# Residue replacements in a nanobody designed against NrdI

The target is the class Ib ribonucleoside-diphosphate reductase assembly flavoprotein NrdI from Bacillaceae.

Target sequence: MLIVAYASLTGNVRRFIASLDGFESIEISSDTVIKSPFVLITYTTGKGQTPREVVHFLERGDNSKNLKGVIGSGNRNWGRNFCKGAKSVSSFYNVPLIHEFEMSGSLDDISIVTDKLKELKGRCKIDKMDTTE

Starting nanobody, numbered sequentially along the chain: EVQLLESGGGEVQPGGSLRLSCAASGFTVSDYYMSWYRQAPGKQREWVSTIGLGGLTAYAESVKGRFTISRDNAKNTLYLQMSSLRAEDTAVYYCAKLKTPRRSFGVEEADYWGQGTLVTVKP

Predicted structure:
């Protein structure tokens, strides 16, 4: 089972999540624990940083061991800081930067992310079944 | 020229606290992964903690919950707040600038080192 964990400040990520059918989602706080594989969707702060609740969540317990990828929501008005919060997570934890979208995302963004999450979910299932033979 | 200057080491009783500082010059601390390492007598230098881009942090299991890495970008300085100190924390502590933003935090990832500051936790 693949969980979509997310942080939202102004509602952009929350609206994007509402358009993603077929995935369980959790809005994270610093106290959240997720024991299943998950993908993180996060915004970037005004100074180009990963939100504090995301930093604390990923430090907590074994949460970061279950992180399989990250998706960024951003604002193009921030130029070089666009989705930098997600890019930093991807670099620090060595996980894929799956997708970047502006604001609450377009229908194309929903389609792309849905396909990539289905693919990632399938890889988790295959790894578990492996190998079989 | 890149320079790293550690300070704040000293002797402390078990359970005590110390704050180490690393003043950096020749580069901007916030542009790089910065780390603390330590070396106990007769042992290999080992990783303690890293602060990365975006404010993300990581800690060796032996210090998690007791040590806090931070930086002050205005002072271009890296910190290690140590608490609940134990005898096994006795070591020379080194500040390091890492070569590239990488997941691996082994000694080989360090680009520049400070001279070190000694922390002694008395029995």
């Amino acid at each position: 089972m693949l969980i979509v964990a997310y942080a939202s400040l102004t509602g952009n990520v929350r609206r994007f999540i509402a358009s993603l059918d077929g995935f369980e989602s959790i809005e994270i706080s610093s106290d959240t624990v997720i024991k299943s594989p998950f993908v993180l969707i996060t915004y970037t702060t005004g100074k180009g940083q990963t939100p504090r609740e995301v930093v604390h969540f990923l430090e907590r317990g074994d949460n970061s061991k279950n992180l399989k990828g990250v998706i960024g929501s951003g604002n193009r008005n921030w130029g070089r800081n666009f989705c930098k919060g997600a890019k930093s997570v991807s670099s620090f934890y060595n996980v894929p930067l799956i997708h970047e979208f502006e604001m609450s995302g377009s229908l194309d963004d929903i389609s792309i992310v849905t396909d990539k999450l289905k693919e990632l979910k399938g890889r988790c299932k295959i790894d578990k079944m492996d190998t079989t033979e | 020229e890149v320079q790293l200057l550690e300070s704040g080491g000293g002797e402390v009783q078990p359970g005590g606290s110390l704050r180490l500082s690393c003043a950096a010059s020749g580069f901007t601390v916030s542009d790089y992964y910065m780390s603390w390492y330590r070396q106990a007598p007769g042992k290999q230098r080992e990783w303690v903690s890293t602060i990365g881009l975006g404010g993300l942090t990581a800690y060796a299991e032996s210090v998690k919950g007791r040590f806090t890495i931070s930086r002050d970008n205005a002072k271009n300085t890296l910190y290690l707040q140590m608490s609940s100190l134990r005898a096994e924390d006795t070591a020379v502590y080194y500040c390091a600038k890492l070569k590239t933003p990488r997941r691996s935090f082994g000694v080989e990832e360090a680009d520049y080192w400070g001279q070190g500051t000694l922390v002694t936790v008395k029995p």

All structures and effects on binding are computational estimates that have not been tested experimentally.

## Candidate 1

The binder bearing Y to A at position 33, T to S at position 100 and P to N at position 101 is predicted to underperform the incumbent, here the starting design. In CDR1, Y33 hydrogen-bonds to target S91 and the F92 backbone and rests against F92. In CDR3, P101 grazes target S91, while T100 has no stable partner. The variant cannot be placed reliably, and the replacements' effects cannot be separated.

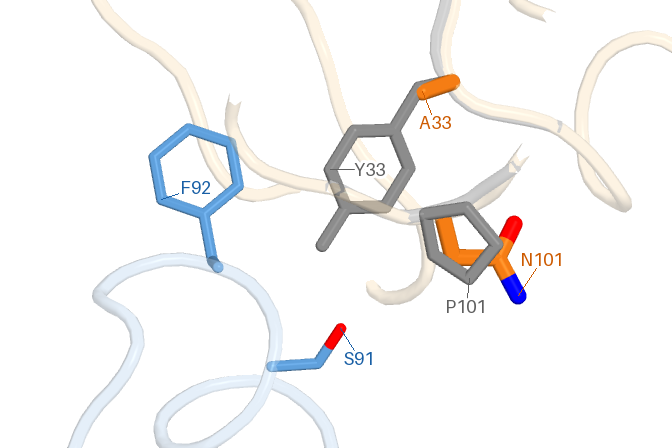
Y to A at position 33 and P to N at position 101 are overlaid on the incumbent's pose, with old side chains gray, new ones orange and target S91 and F92 blue. In every panel, a dashed line is a polar contact in that particular model; the text follows the consensus of the predictions, so the two can differ.

## Candidate 2

For G to R at position 52, G to L at position 54 and F to L at position 105, the prediction is looser binding. In CDR2, G52 skims target F92, and G54 skims target Q49, T50 and S88. F105 in CDR3 lies against target F92. No dependable binding mode emerges, possibly because large side chains crowd the glycine sites.

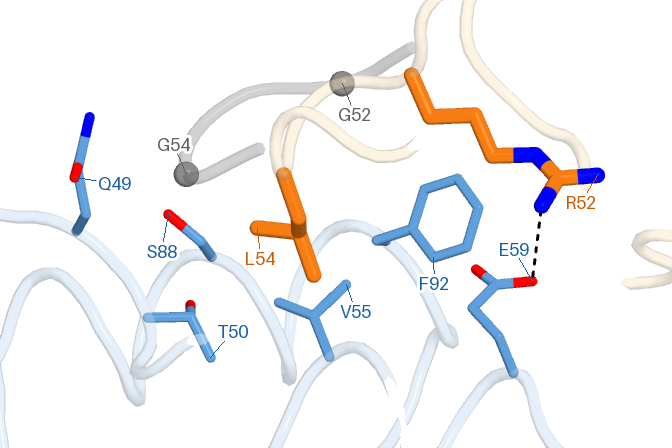
G to R at position 52 and G to L at position 54 appear with target Q49, T50, S88 and F92.

## Candidate 3

With T to L at position 50, T to E at position 57 and R to T at position 103, the binder is expected to bind less tightly. Binder T50 in CDR2 brushes target F92, T57 hydrogen-bonds to target E59, and R103 in CDR3 leans on target N94. Glutamate might repel E59, but the new contacts are unresolved and any of the replacements could be responsible.

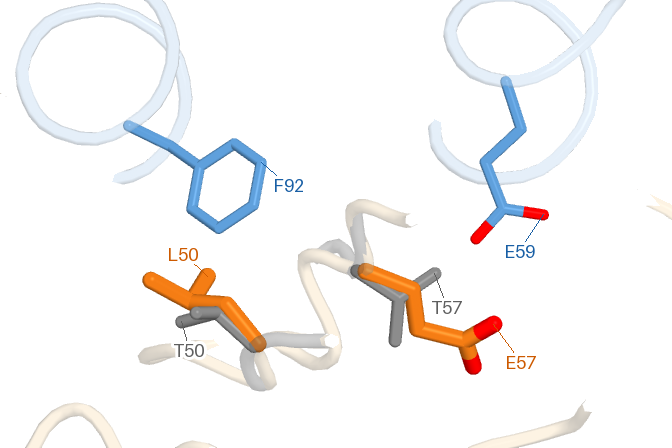
T to L at position 50 and T to E at position 57 are overlaid near target E59 and F92.

## Candidate 4

The mutant with L to I at position 56 looks like a step backward in the models. L56 in CDR2 sits against a largely hydrophobic patch formed by target V55, S88, V89 and F92. Isoleucine is similarly nonpolar but branches closer to the backbone. The variant's placement is uncertain, so contacts do not explain the decline.

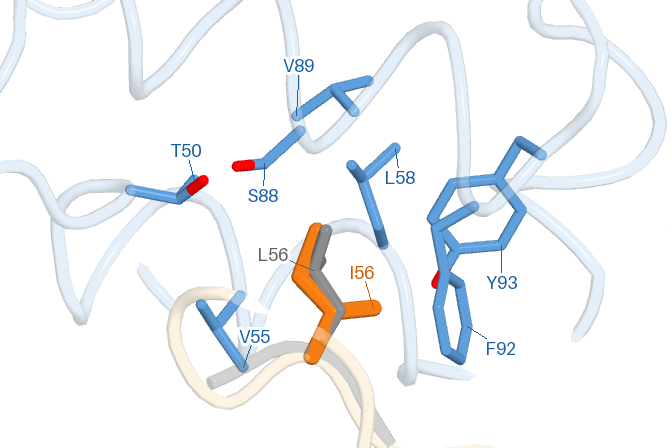
L to I at position 56 is overlaid near target V55, S88, V89 and F92.

## Candidate 5

The binder bearing S to D at position 30, P to G at position 101 and G to S at position 106 is predicted to trail the incumbent. Neither S30 in CDR1 nor G106 in CDR3 engages the target consistently, and P101 only grazes target S91. No reliable complex is obtained, perhaps through an indirect effect on loop shape.

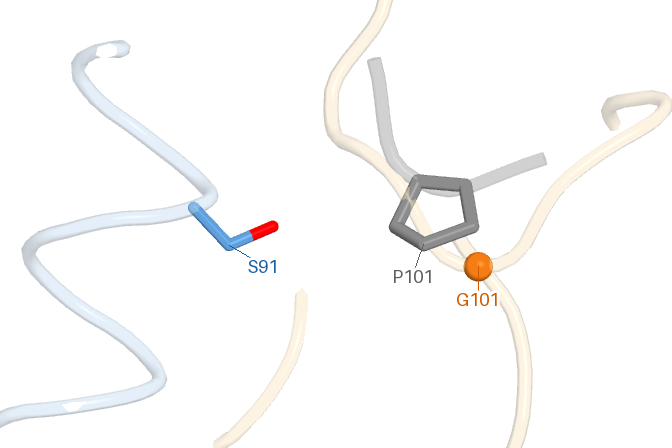
P to G at position 101 is superposed beside target S91.

## Candidate 6

For L to K at position 56, the modeled result is looser binding. Leucine covers the patch around target V55, V89 and F92, whereas the lysine variant has no well-defined orientation. The cost of burying a charge against nonpolar side chains is a plausible cause.

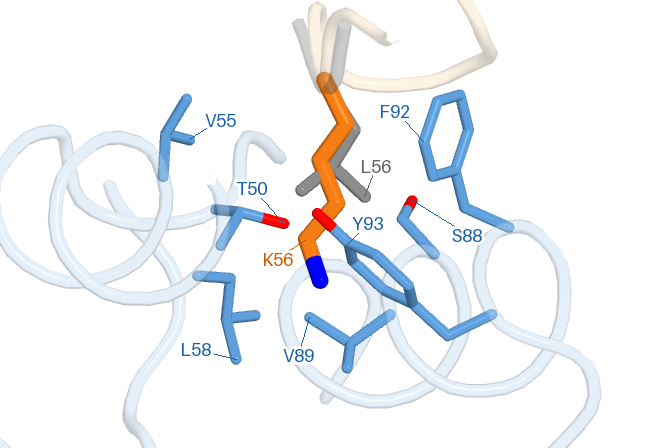
L to K at position 56 is overlaid near target V55, V89 and F92.

## Candidate 7

With G to R at position 54, the binder is expected to bind less tightly. Glycine lightly touches target Q49, T50 and S88, and the arginine's contacts cannot be assigned. This CDR2 position may need the close approach or backbone freedom that glycine allows.

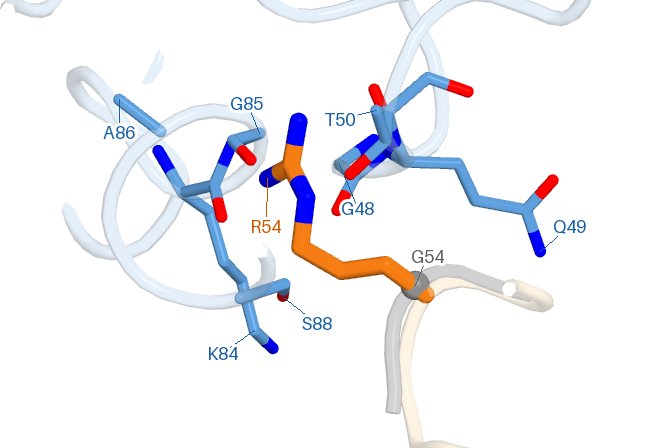
G to R at position 54 is superposed near target Q49, T50 and S88.

## Candidate 8

The mutant with F to M at position 105 looks like a setback in the predictions. Binder F105 makes an aromatic contact with target F92. Flexible methionine may substitute poorly for a flat ring, although the variant's geometry is too uncertain to confirm this.

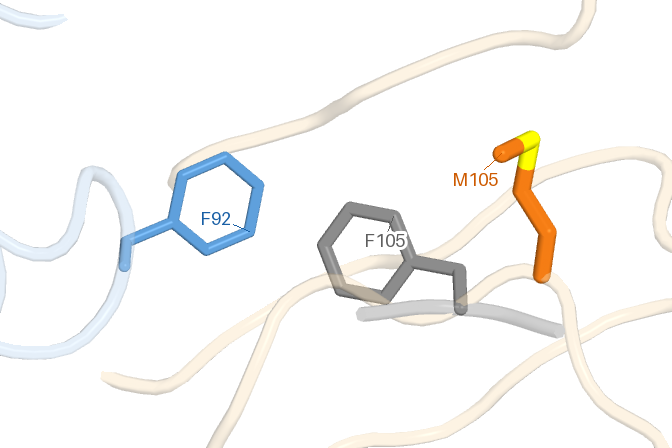
F to M at position 105 appears with target F92.

## Candidate 9

The binder bearing T to M at position 50, L to D at position 56 and R to H at position 103 is predicted to underperform the incumbent. Binder T50 brushes target F92, L56 covers the hydrophobic patch and R103 meets target N94. Their successors cannot be positioned reliably. Aspartate seems ill suited to the patch, but its effect is not isolated.

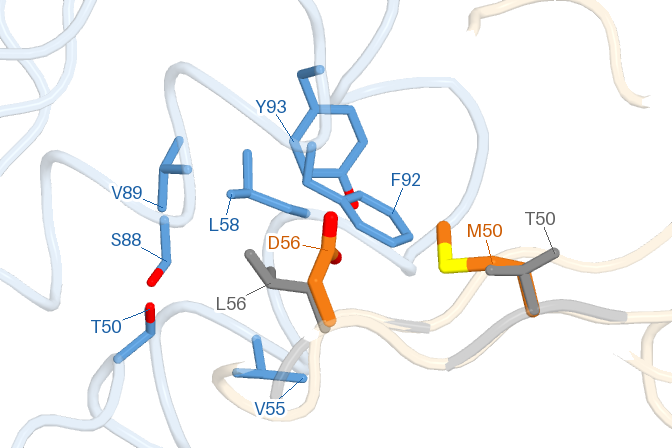
T to M at position 50 and L to D at position 56 are overlaid near target V55, V89 and F92.

## Candidate 10

For R to L at position 103, the computed outcome is looser binding. Arginine rests on N94 in a target loop, while the leucine variant lacks a dependable placement. A shorter, nonpolar side chain may be a poor match for this polar neighbor.

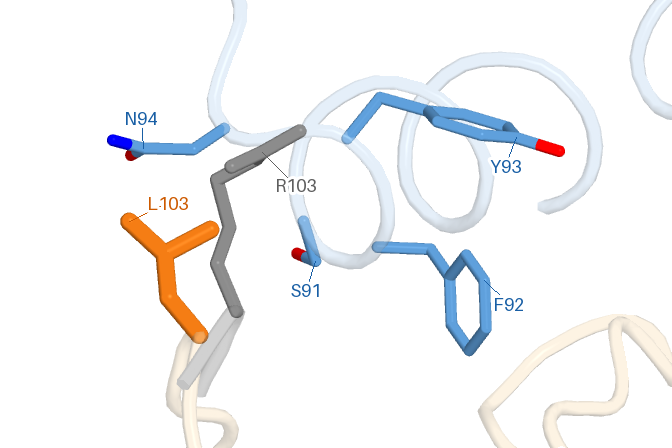
R to L at position 103 appears with target S91, F92, Y93 and N94.

## Candidate 11

With Y to A at position 33, G to R at position 52 and L to F at position 56, the binder is expected to bind less tightly. Each original residue touches target F92, G52 only faintly. The replacements remove the tyrosine's hydrogen-bonding group and add bulk to CDR2. Crowding is possible, but the new interface is unresolved.

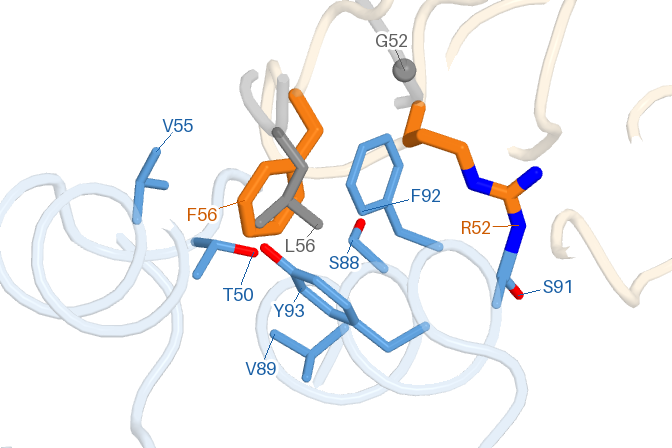
G to R at position 52 and L to F at position 56 appear with target V55, V89 and F92.

## Candidate 12

The mutant with T to D at position 50 looks like a step backward in the models, so the starting design remains the incumbent. Binder T50 lies at the edge of target F92, and the aspartate's contacts are undetermined. A negative charge may be poorly tolerated beside that ring.

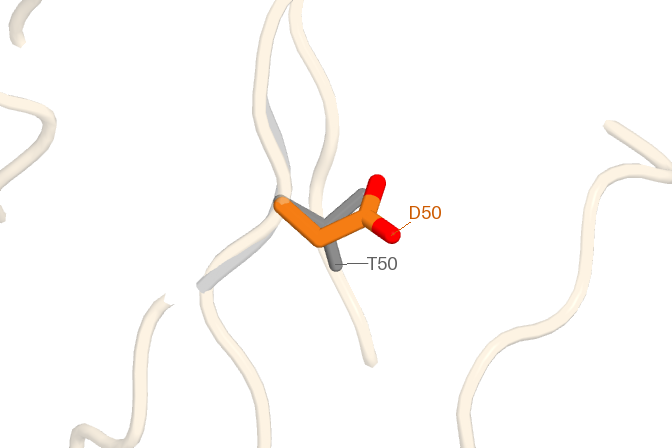
T to D at position 50 is overlaid on the incumbent's pose, with no target residue close enough to draw.

## Candidate 13

The binder bearing Y to A at position 33, L to I at position 56 and P to N at position 101 is predicted to outperform the incumbent by a wide margin. A33 gives up the tyrosine's contacts, but N101 hydrogen-bonds to target S91, rests against F92 and forms a main-chain hydrogen bond with it. I56 retains target V55, S88, V89 and F92 and also reaches target T50.

Elsewhere, binder T50 settles against target F92, and R103 gains a salt bridge to target E59 and a main-chain hydrogen bond with F92. Binder T57 loses its bond to E59, and F105 leaves F92.

The replacement at position 56 is unfavorable alone (candidate 4), as are the other two alongside S100 (candidate 1), so the gain appears to depend on the combination. Removing the tyrosine may let N101 take over its partners. All three replacements carry forward in the new incumbent.

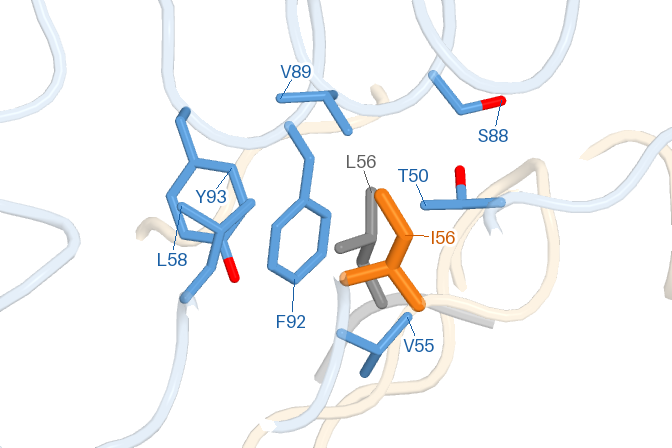
L to I at position 56 appears with target T50, V55, S88, V89 and F92.

## Candidate 14

For G to S at position 54, the prediction is looser binding than the new incumbent's. The G54 backbone now hydrogen-bonds to target S88 and the backbone of target T50. Serine keeps both partners, adds a hydrogen bond to the target G48 backbone and touches Q49, but binder I56 loses target V55. The added polar contacts may not compensate for disturbed hydrophobic packing, and glycine is retained.

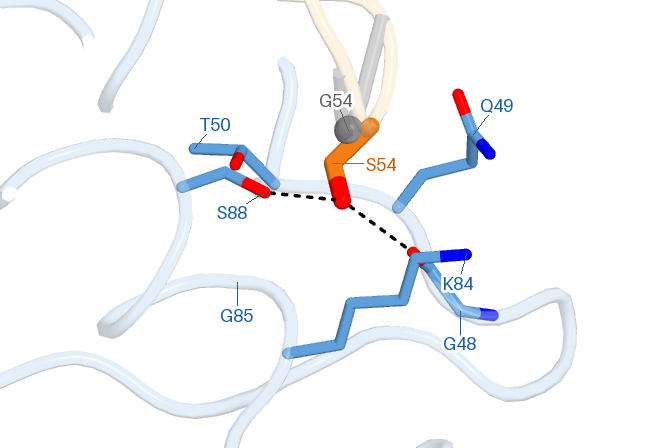
G to S at position 54 appears with target G48, Q49, T50 and S88.

## Candidate 15

With I to L at position 56, T to S at position 100 and N to G at position 101, the binder is expected to bind far less tightly. T100 has no stable partner, but I56 spans the hydrophobic patch and N101 engages target S91 and F92. The variant has no reliable orientation, plausibly because both attachment points change together.

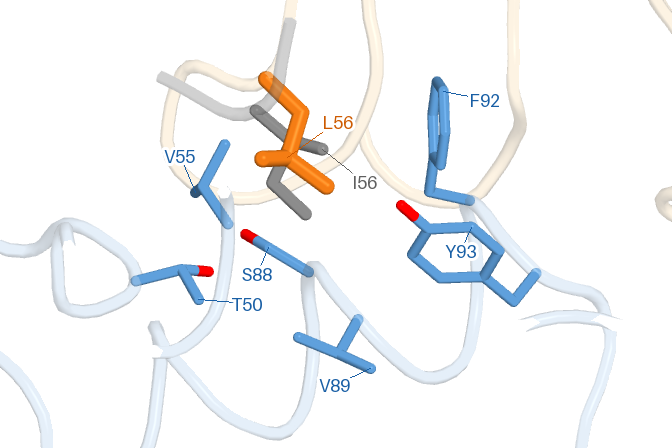
I to L at position 56 appears with target T50, V55, V89 and F92.

## Candidate 16

The mutant with G to D at position 55, A to N at position 58 and N to S at position 101 looks like a large step backward in the models. In CDR2, G55 skims target Q49 and R52, and A58 lies against target F92. The new contacts are unresolved. Asparagine may fit poorly beside that ring, or serine may be too short to reproduce the bond from N101 to target S91.

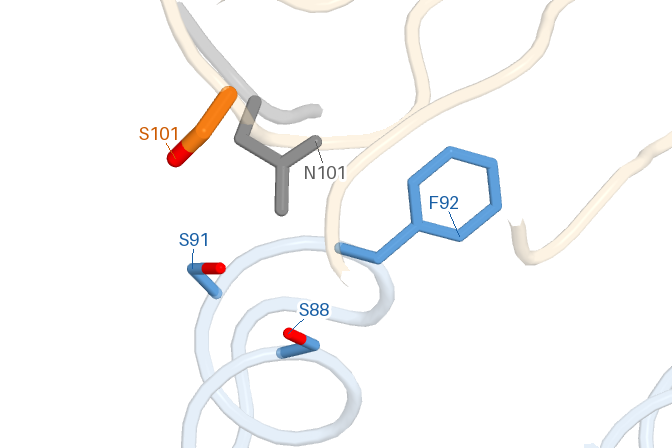
N to S at position 101 is overlaid near target S88, S91 and F92.

## Candidate 17

The binder bearing G to N at position 54, I to L at position 56 and N to M at position 101 is predicted to fall far behind the incumbent. The original residues supply, respectively, backbone bonds to target T50 and S88, hydrophobic packing, and bonds to target S91 and F92. Methionine lacks asparagine's polar amide, but with no dependable complex and several simultaneous changes, the cause remains open.

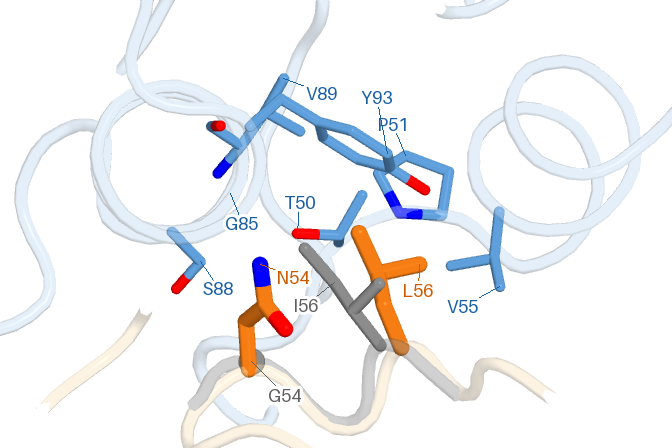
G to N at position 54 and I to L at position 56 are superposed near target T50, V55, S88 and V89.

## Candidate 18

For G to A at position 52, the prediction is tighter binding, and the replacement is kept. Where glycine only skims target F92, alanine sits against it. Binder F105 also returns to F92, while binder T50 and A58 cease to rest on it and N101 loses its main-chain bond to it. A methyl group may fill a small gap beside the ring that could not hold the arginine of candidates 2 and 11.

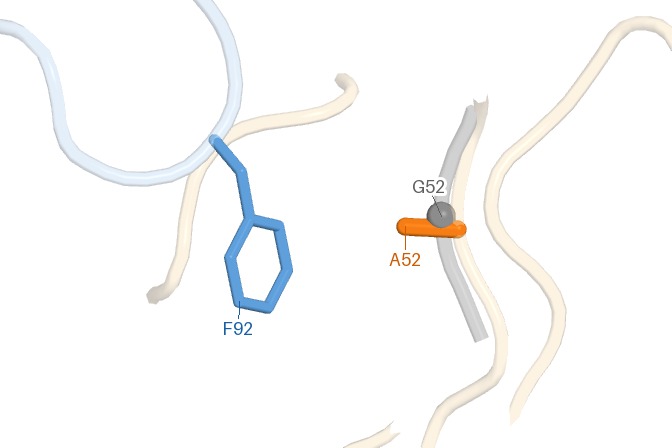
G to A at position 52 appears with target F92.

## Final design and target preferences

Candidate 18 is the best design overall and is predicted to bind far better than the start. It carries Y to A at position 33, G to A at position 52, L to I at position 56 and P to N at position 101.

Final sequence: EVQLLESGGGEVQPGGSLRLSCAASGFTVSDYAMSWYRQAPGKQREWVSTIALGGITAYAESVKGRFTISRDNAKNTLYLQMSSLRAEDTAVYYCAKLKTNRRSFGVEEADYWGQGTLVTVKP

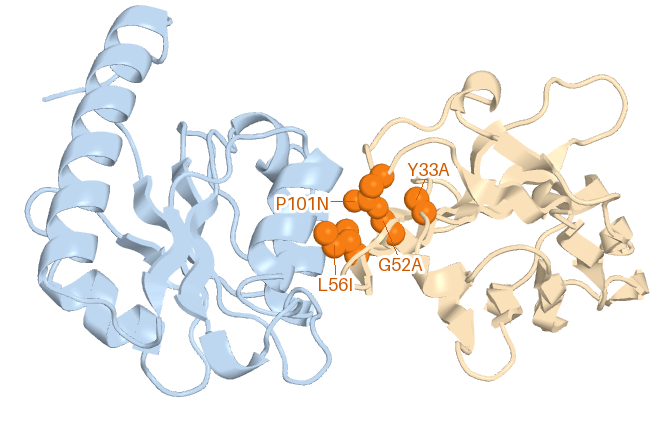
The final complex shows the target in pale blue, the binder in pale orange and the side chains that differ from the start as orange spheres.

The predictions favor a binder that surrounds target F92 and covers the adjoining helical surface. In the confidently modeled final interface, small A52, branched I56, long R103 and aromatic F105 all meet F92, and I56 extends across target T50, V55, S88 and V89. Polar contacts border this core. The G54 backbone bonds to target T50 and S88, N101 to target S91, R102 to target N94, and framework K64 to the backbone of target E59. R103 also forms a salt bridge with E59, bonds to the F92 backbone and lies against target Y93.

The favored pattern keeps A33, I56 and N101 together, with alanine at position 52, glycine at 54, arginine at 103 and phenylalanine at 105. The predictions disfavor charge at position 56, aspartate at 50, leucine at 103 and methionine at 105. They also argue against adding a side chain at position 54, even one that makes new contacts.